# A nanobody against a stress-response A/B barrel domain-containing protein

The target is a stress-response A/B barrel domain-containing protein from an unclassified Desulfotomaculum: MIVHCVMFKWKPDAPKEDIARDFEELRALKPKIKSIREIYCGENFSQYGRGYTHAVIVFTDDIAGLDEFRNHPDHIVVAKRILSMKEALMSVDIDTDAPFEK

The starting nanobody, numbered sequentially along its chain: QVQLVESGGGLVQAGGSLKVSCAASGRTEDIGTVAWFRQAPGKEREFVSGIDFDGITYYADSVKGRFTISRDNTKNTVSLQMDSLKPEDTAVYYCAAVLLGPSYIGRPERYAYWGQGTQVTVSS

Nothing here was measured; every structure and every effect on binding is a computed prediction.

## The CDR1 edge

Here E29D/T33V raises predicted binding, and this mutant becomes the working design. In the binder's CDR1, E29 only grazes target K80, and the shorter D29 has no lasting contact. Position 33 has none before or after. Elsewhere, binder S103 gains a hydrogen bond to target R70, so the benefit may be indirect.

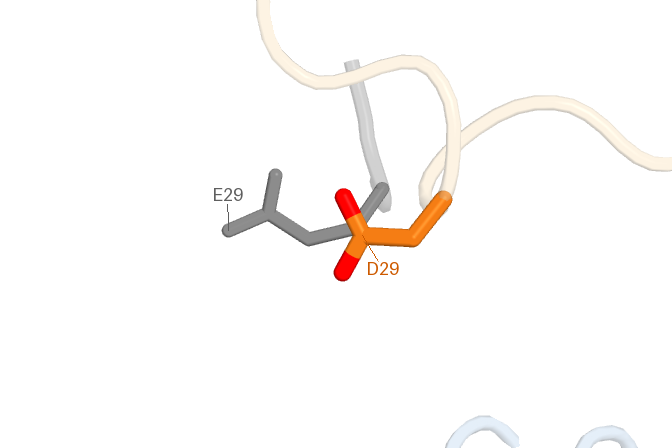
E29D, with the old side chain gray and the new one orange; target residues, blue in close-ups, are too distant to appear. Here and below, any dashes link polar atoms that lie close in one sampled model; the discussion ignores those that don't recur across predictions.

## Charged partners and the hydrophobic patch

With D54A/L100I/P102R, the nanobody is predicted to bind far worse. In the working design, CDR2's D54 forms a salt bridge with target K86, while CDR3's L100 rests against target R70, I76 and A79, and P102 brushes that same arginine. Alanine removes a charge, isoleucine branches nearer the backbone, and the new arginine may repel target R70. The mutant has no reliable placement on the target, so its contacts cannot be read.

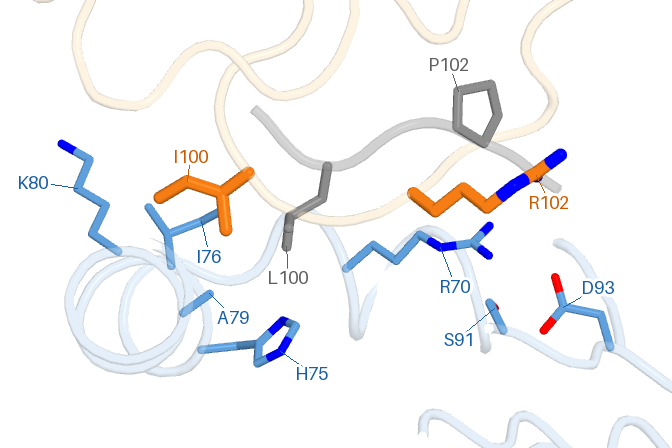
L100I and P102R laid onto the earlier pose, near target R70, I76 and A79.

The D30W/D54V/S103D change badly hurts modelled binding. It removes the binder's salt bridges from D30 to target K80 and from D54 to target K86. Binder S103 hydrogen-bonds to target R70 and D93, so an aspartate there could set acid against acid. No convincing complex emerges to show which swap matters.

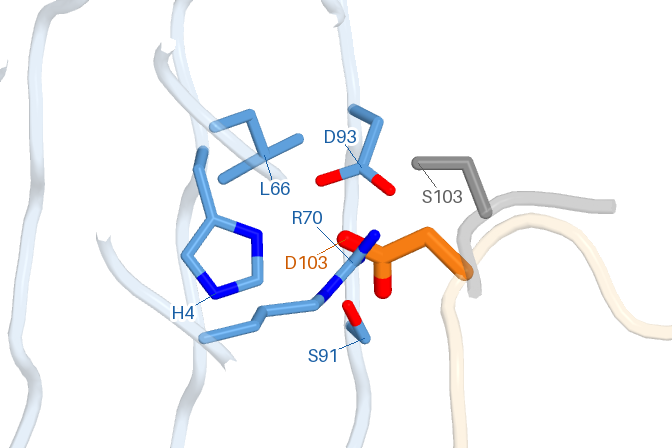
S103D overlaid on the earlier pose, beside target R70 and D93.

Compared with the working design, the binder carrying F53M/D54I shows a large loss of predicted affinity. Binder F53 lies against target L83, K86 and L89. Methionine trades its flat ring for a flexible chain, while isoleucine cannot pair with target K86. Either loss could explain why the mutant finds no settled position.

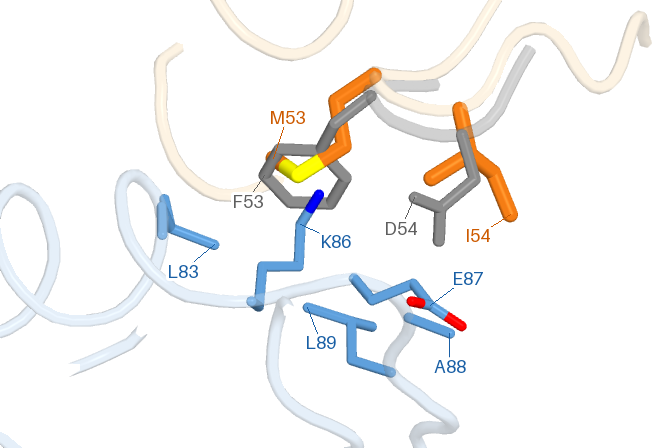
F53M and D54I beside target L83, K86 and L89.

Here D30P/L99E lowers predicted binding. Binder P30 loses the salt bridge to target K80, and E99 forms one instead. But where binder L99 touched target I76, K80 and L83, the glutamate packs only against I76, and binder S103 also lets go of target R70 and D93. A relocated charge pair seems poor compensation for lost packing and hydrogen bonds.

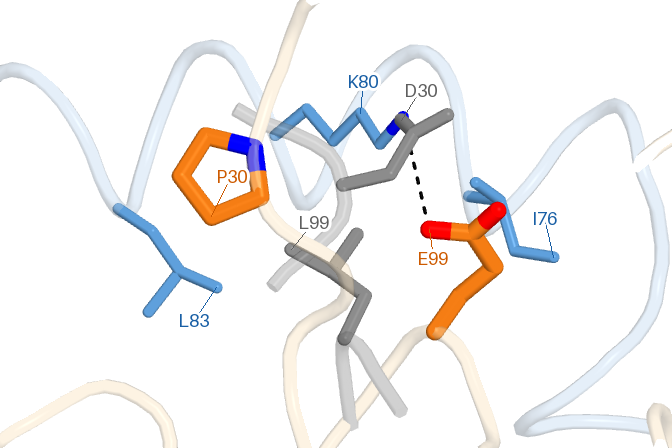
L99E and D30P with target I76, K80 and L83.

The D29E/L100F/Y104R mutant is expected to bind much worse. Neither D29 nor Y104 of the binder holds the target steadily, which points suspicion at position 100: a rigid ring may not fit where leucine meets target R70, I76 and A79. The modelled complex is too uncertain to confirm this.

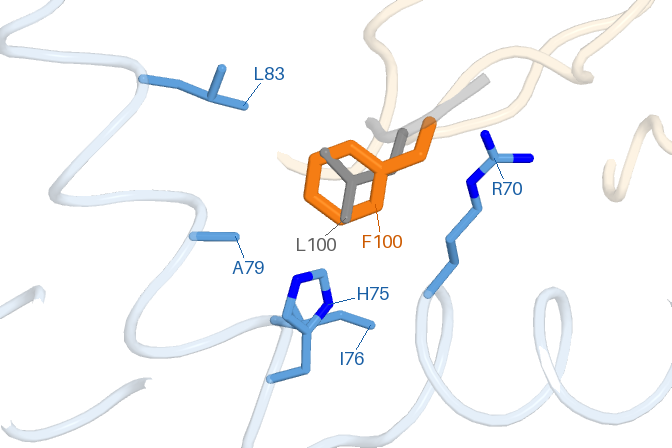
L100F near target R70, I76 and A79.

The D54E/L100A change sharply weakens predicted binding. Glutamate keeps the charge facing target K86 but reaches farther, and alanine gives up most of the leucine's hydrophobic surface. With no dependable arrangement to inspect, altered reach and lost packing both remain plausible causes.

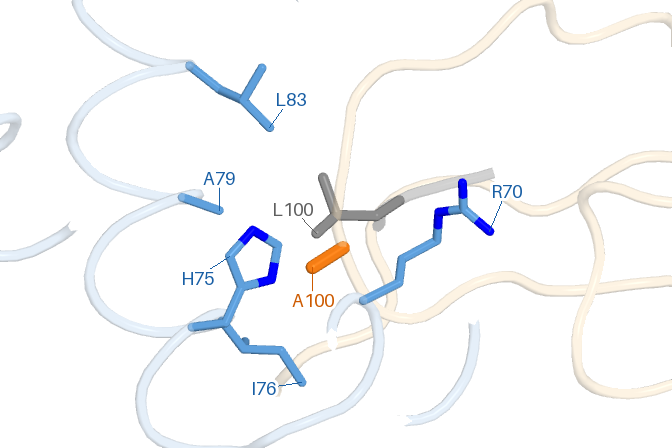
L100A near target R70, I76 and A79.

Against the working design, D54E/S103Y shows a steep drop in computed affinity. The longer acid again replaces the partner of target K86, and tyrosine carries its hydroxyl well beyond where serine's meets target R70 and D93. The mutant cannot be placed with confidence; keeping a functional group may not suffice when its position shifts.

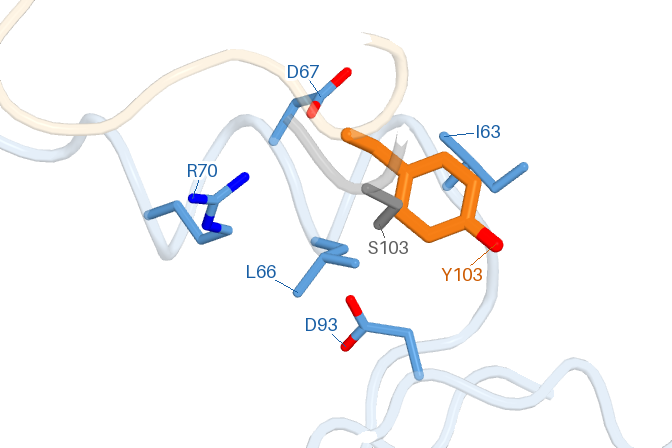
S103Y among target L66, D67, R70 and D93.

Here F53M/P102Q greatly lowers predicted binding. The binder loses the ring against target L83, K86 and L89, along with a proline that hardly reaches target R70 but may shape CDR3. No clear binding mode survives, even with binder D54 intact.

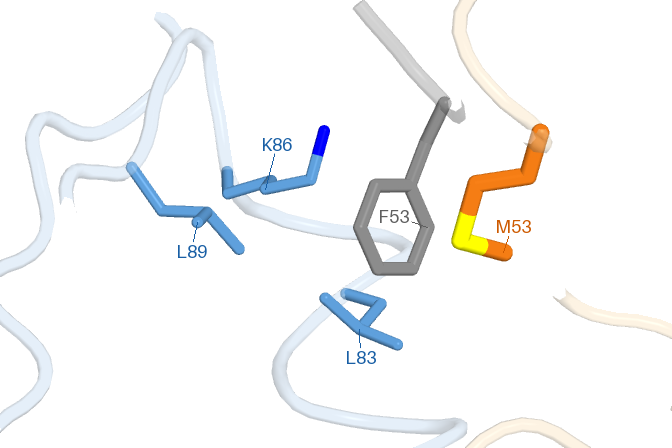
F53M beside target L83, K86 and L89.

## CDR3 and its neighbours along the target helices

With L99F/S103W/R110K, the nanobody is predicted to bind worse. Binder F99 keeps the leucine's partners, target I76, K80 and L83. However, binder W103 leans on target I63 in place of bonding to R70 and D93, and binder K110 touches target D67 without the arginine's salt bridge. Binder F53 also slips off target K86, and binder L100 off target A79. These scattered losses probably add up.

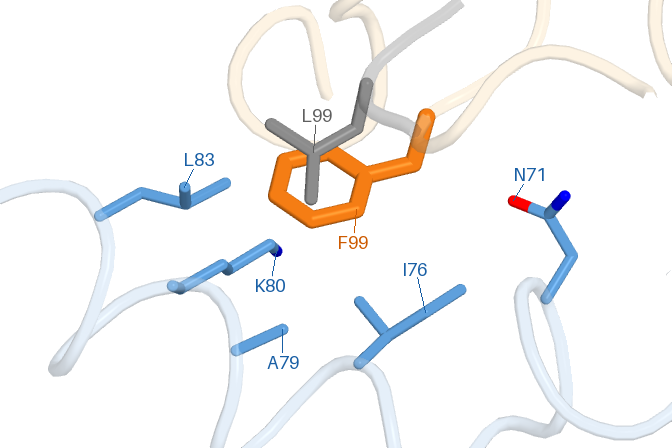
L99F against target I76, K80 and L83.

The D30E/L100R change severely hurts predicted binding. Position 30 keeps its negative charge, but arginine brings a positive one to the leucine's place beside target R70, I76 and A79. Repulsion and poorer packing are reasonable guesses, though there is no trustworthy complex to check.

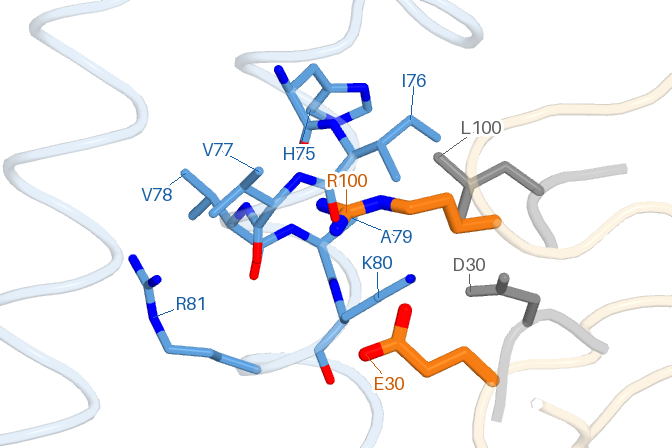
L100R and D30E superimposed on the earlier pose, near target I76, A79 and K80.

Relative to the working design, F53I/L100M/P102H shows a large loss of modelled affinity. The side chains facing target L83 and L89 (position 53) and target I76 and A79 (position 100) stay hydrophobic, yet the binder's orientation becomes uncertain. Shape may matter as much as greasiness, or losing the proline may loosen the loop.

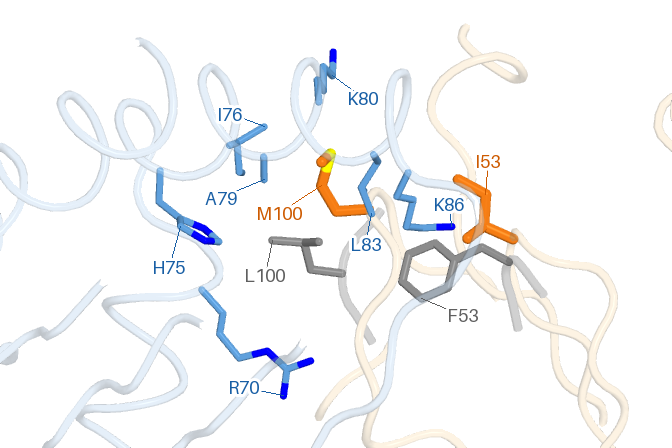
L100M and F53I with target R70, I76, L83 and K86.

Here D30S/G101T strongly lowers expected binding. Serine cannot keep the salt bridge to target K80. Binder G101 hydrogen-bonds to target R70 through its backbone, and a branched threonine may resist the conformation that allows this. The mutant yields no credible docking geometry.

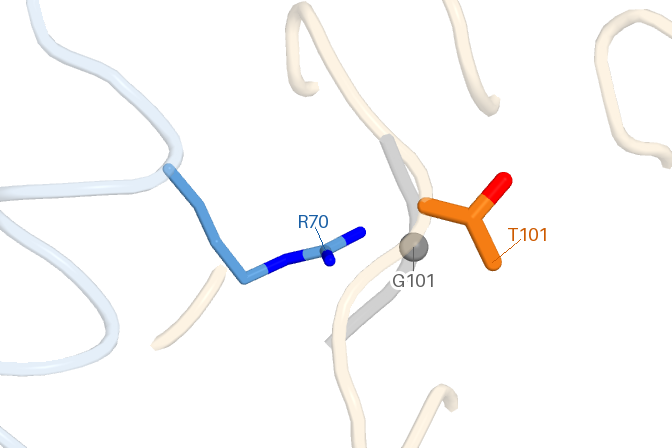
G101T beside target R70.

The D30K/S103Q/R110K mutant is predicted to bind far worse. It puts a like charge near target K80, lengthens the side chain serving target R70 and D93, and replaces the arginine paired with target D67. Any of these could contribute, and the new contacts are unresolved.

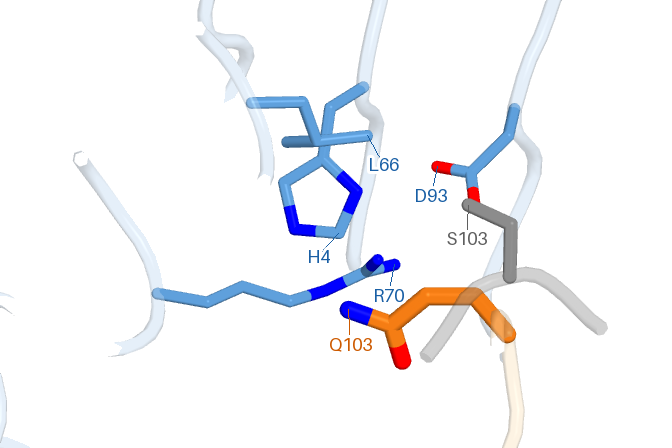
S103Q laid onto the earlier pose, near target R70 and D93.

The P102T/S103G change hurts computed binding heavily. Glycine lacks the serine hydroxyl for bonding to target R70 and D93, and both swaps free the backbone. A floppier CDR3 could explain why no definite fit appears.

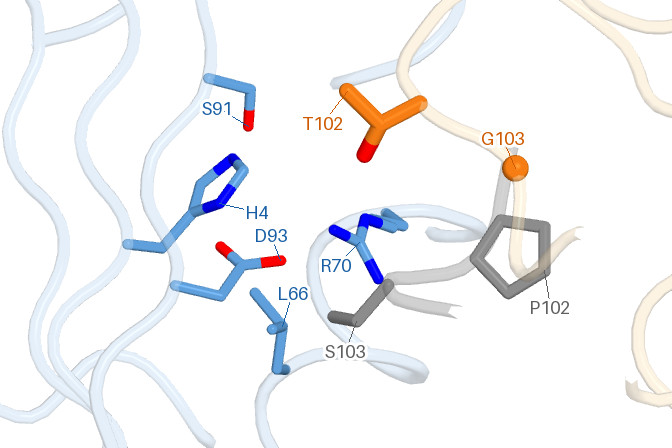
S103G and P102T overlaid on the earlier pose, near target R70, S91 and D93.

## Across the target's helices and strand

Compared with the working design, the binder carrying D30Y/F53W/R107L shows a large gain in predicted affinity. It becomes the new working design, retaining E29D/T33V. Binder Y30 exchanges the salt bridge for packing against target I76 and K80. Binder W53 still covers target L83 and L89, and now makes a backbone hydrogen bond with target K86. Position 107 has no stable contact on either side of this swap.

Neighbours gain too: binder D29 settles against target K80, while binder D54 touches target A88 and hydrogen-bonds to the backbone of L89. Large aromatics plausibly suit these aliphatic surfaces, including lysine's hydrocarbon stem, but no single swap can take the credit.

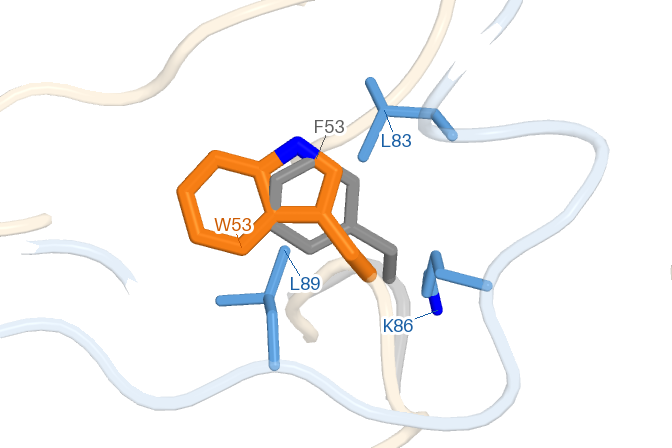
F53W with target L83, K86 and L89.

Here L100T/R110H greatly lowers predicted binding. Binder L100, now nestled against target R70, H75 and A79, gives way to a threonine that hydrogen-bonds to the R70 backbone. Binder H110 touches and hydrogen-bonds to target D67 but loses the salt bridge. CDR2 also loses its new contacts with target K86, A88 and L89. The added hydrogen bonds apparently cannot replace packing and charge pairing.

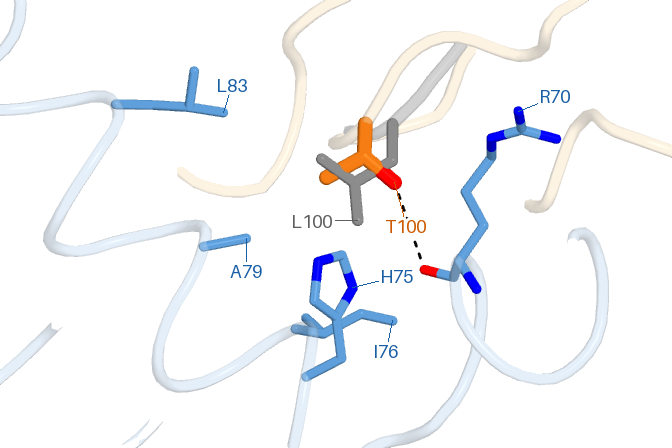
L100T near target R70, H75 and A79.

With D29L/L99K/S103G, the nanobody is expected to bind far worse. Binder D29 now forms a salt bridge with target K80, which leucine cannot do. Lysine at 99 brings positive charge toward target I76, K80 and L83, and glycine removes the hydroxyl facing target R70 and D93. The prediction settles on no reliable complex.

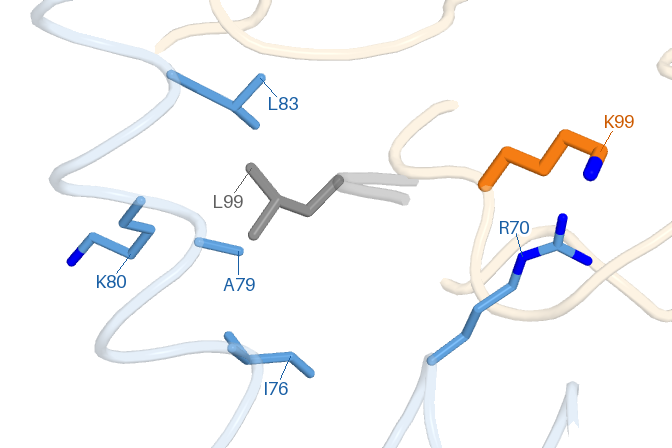
L99K superimposed on the earlier pose, near target I76, K80 and L83.

## The whole interface

The best design carries E29D/D30Y/T33V/F53W/R107L and is predicted to bind far better than the start, with moderate confidence in its interface.

Its sequence: QVQLVESGGGLVQAGGSLKVSCAASGRTDYIGVVAWFRQAPGKEREFVSGIDWDGITYYADSVKGRFTISRDNTKNTVSLQMDSLKPEDTAVYYCAAVLLGPSYIGLPERYAYWGQGTQVTVSS

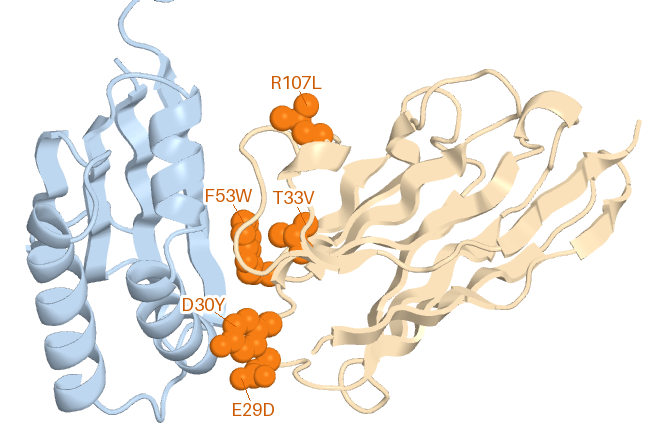
The final complex, with the target pale blue, the binder pale orange and side chains that differ from the start as orange spheres.

Every mutant combines swaps, so lessons about single positions are inferences. The predictions favor a hydrophobic centre on the binder: tyrosine at 30 against target I76 and K80, tryptophan at 53 against target L83 and L89, and leucines at 99 and 100 along the target's helical surface from R70 to L83. Around it, they favor matched polar partners: binder D29 with target K80, binder D54 with target K86, binder R110 with target D67, and a small serine at 103 between target R70 and D93.

They also favor leaving binder G101 and P102 alone. They disfavor charges at 99 or 100, reshaping the leucine at 100, giving up the ring at 53, and replacing the binder's D54, S103 or R110, even with close chemical relatives.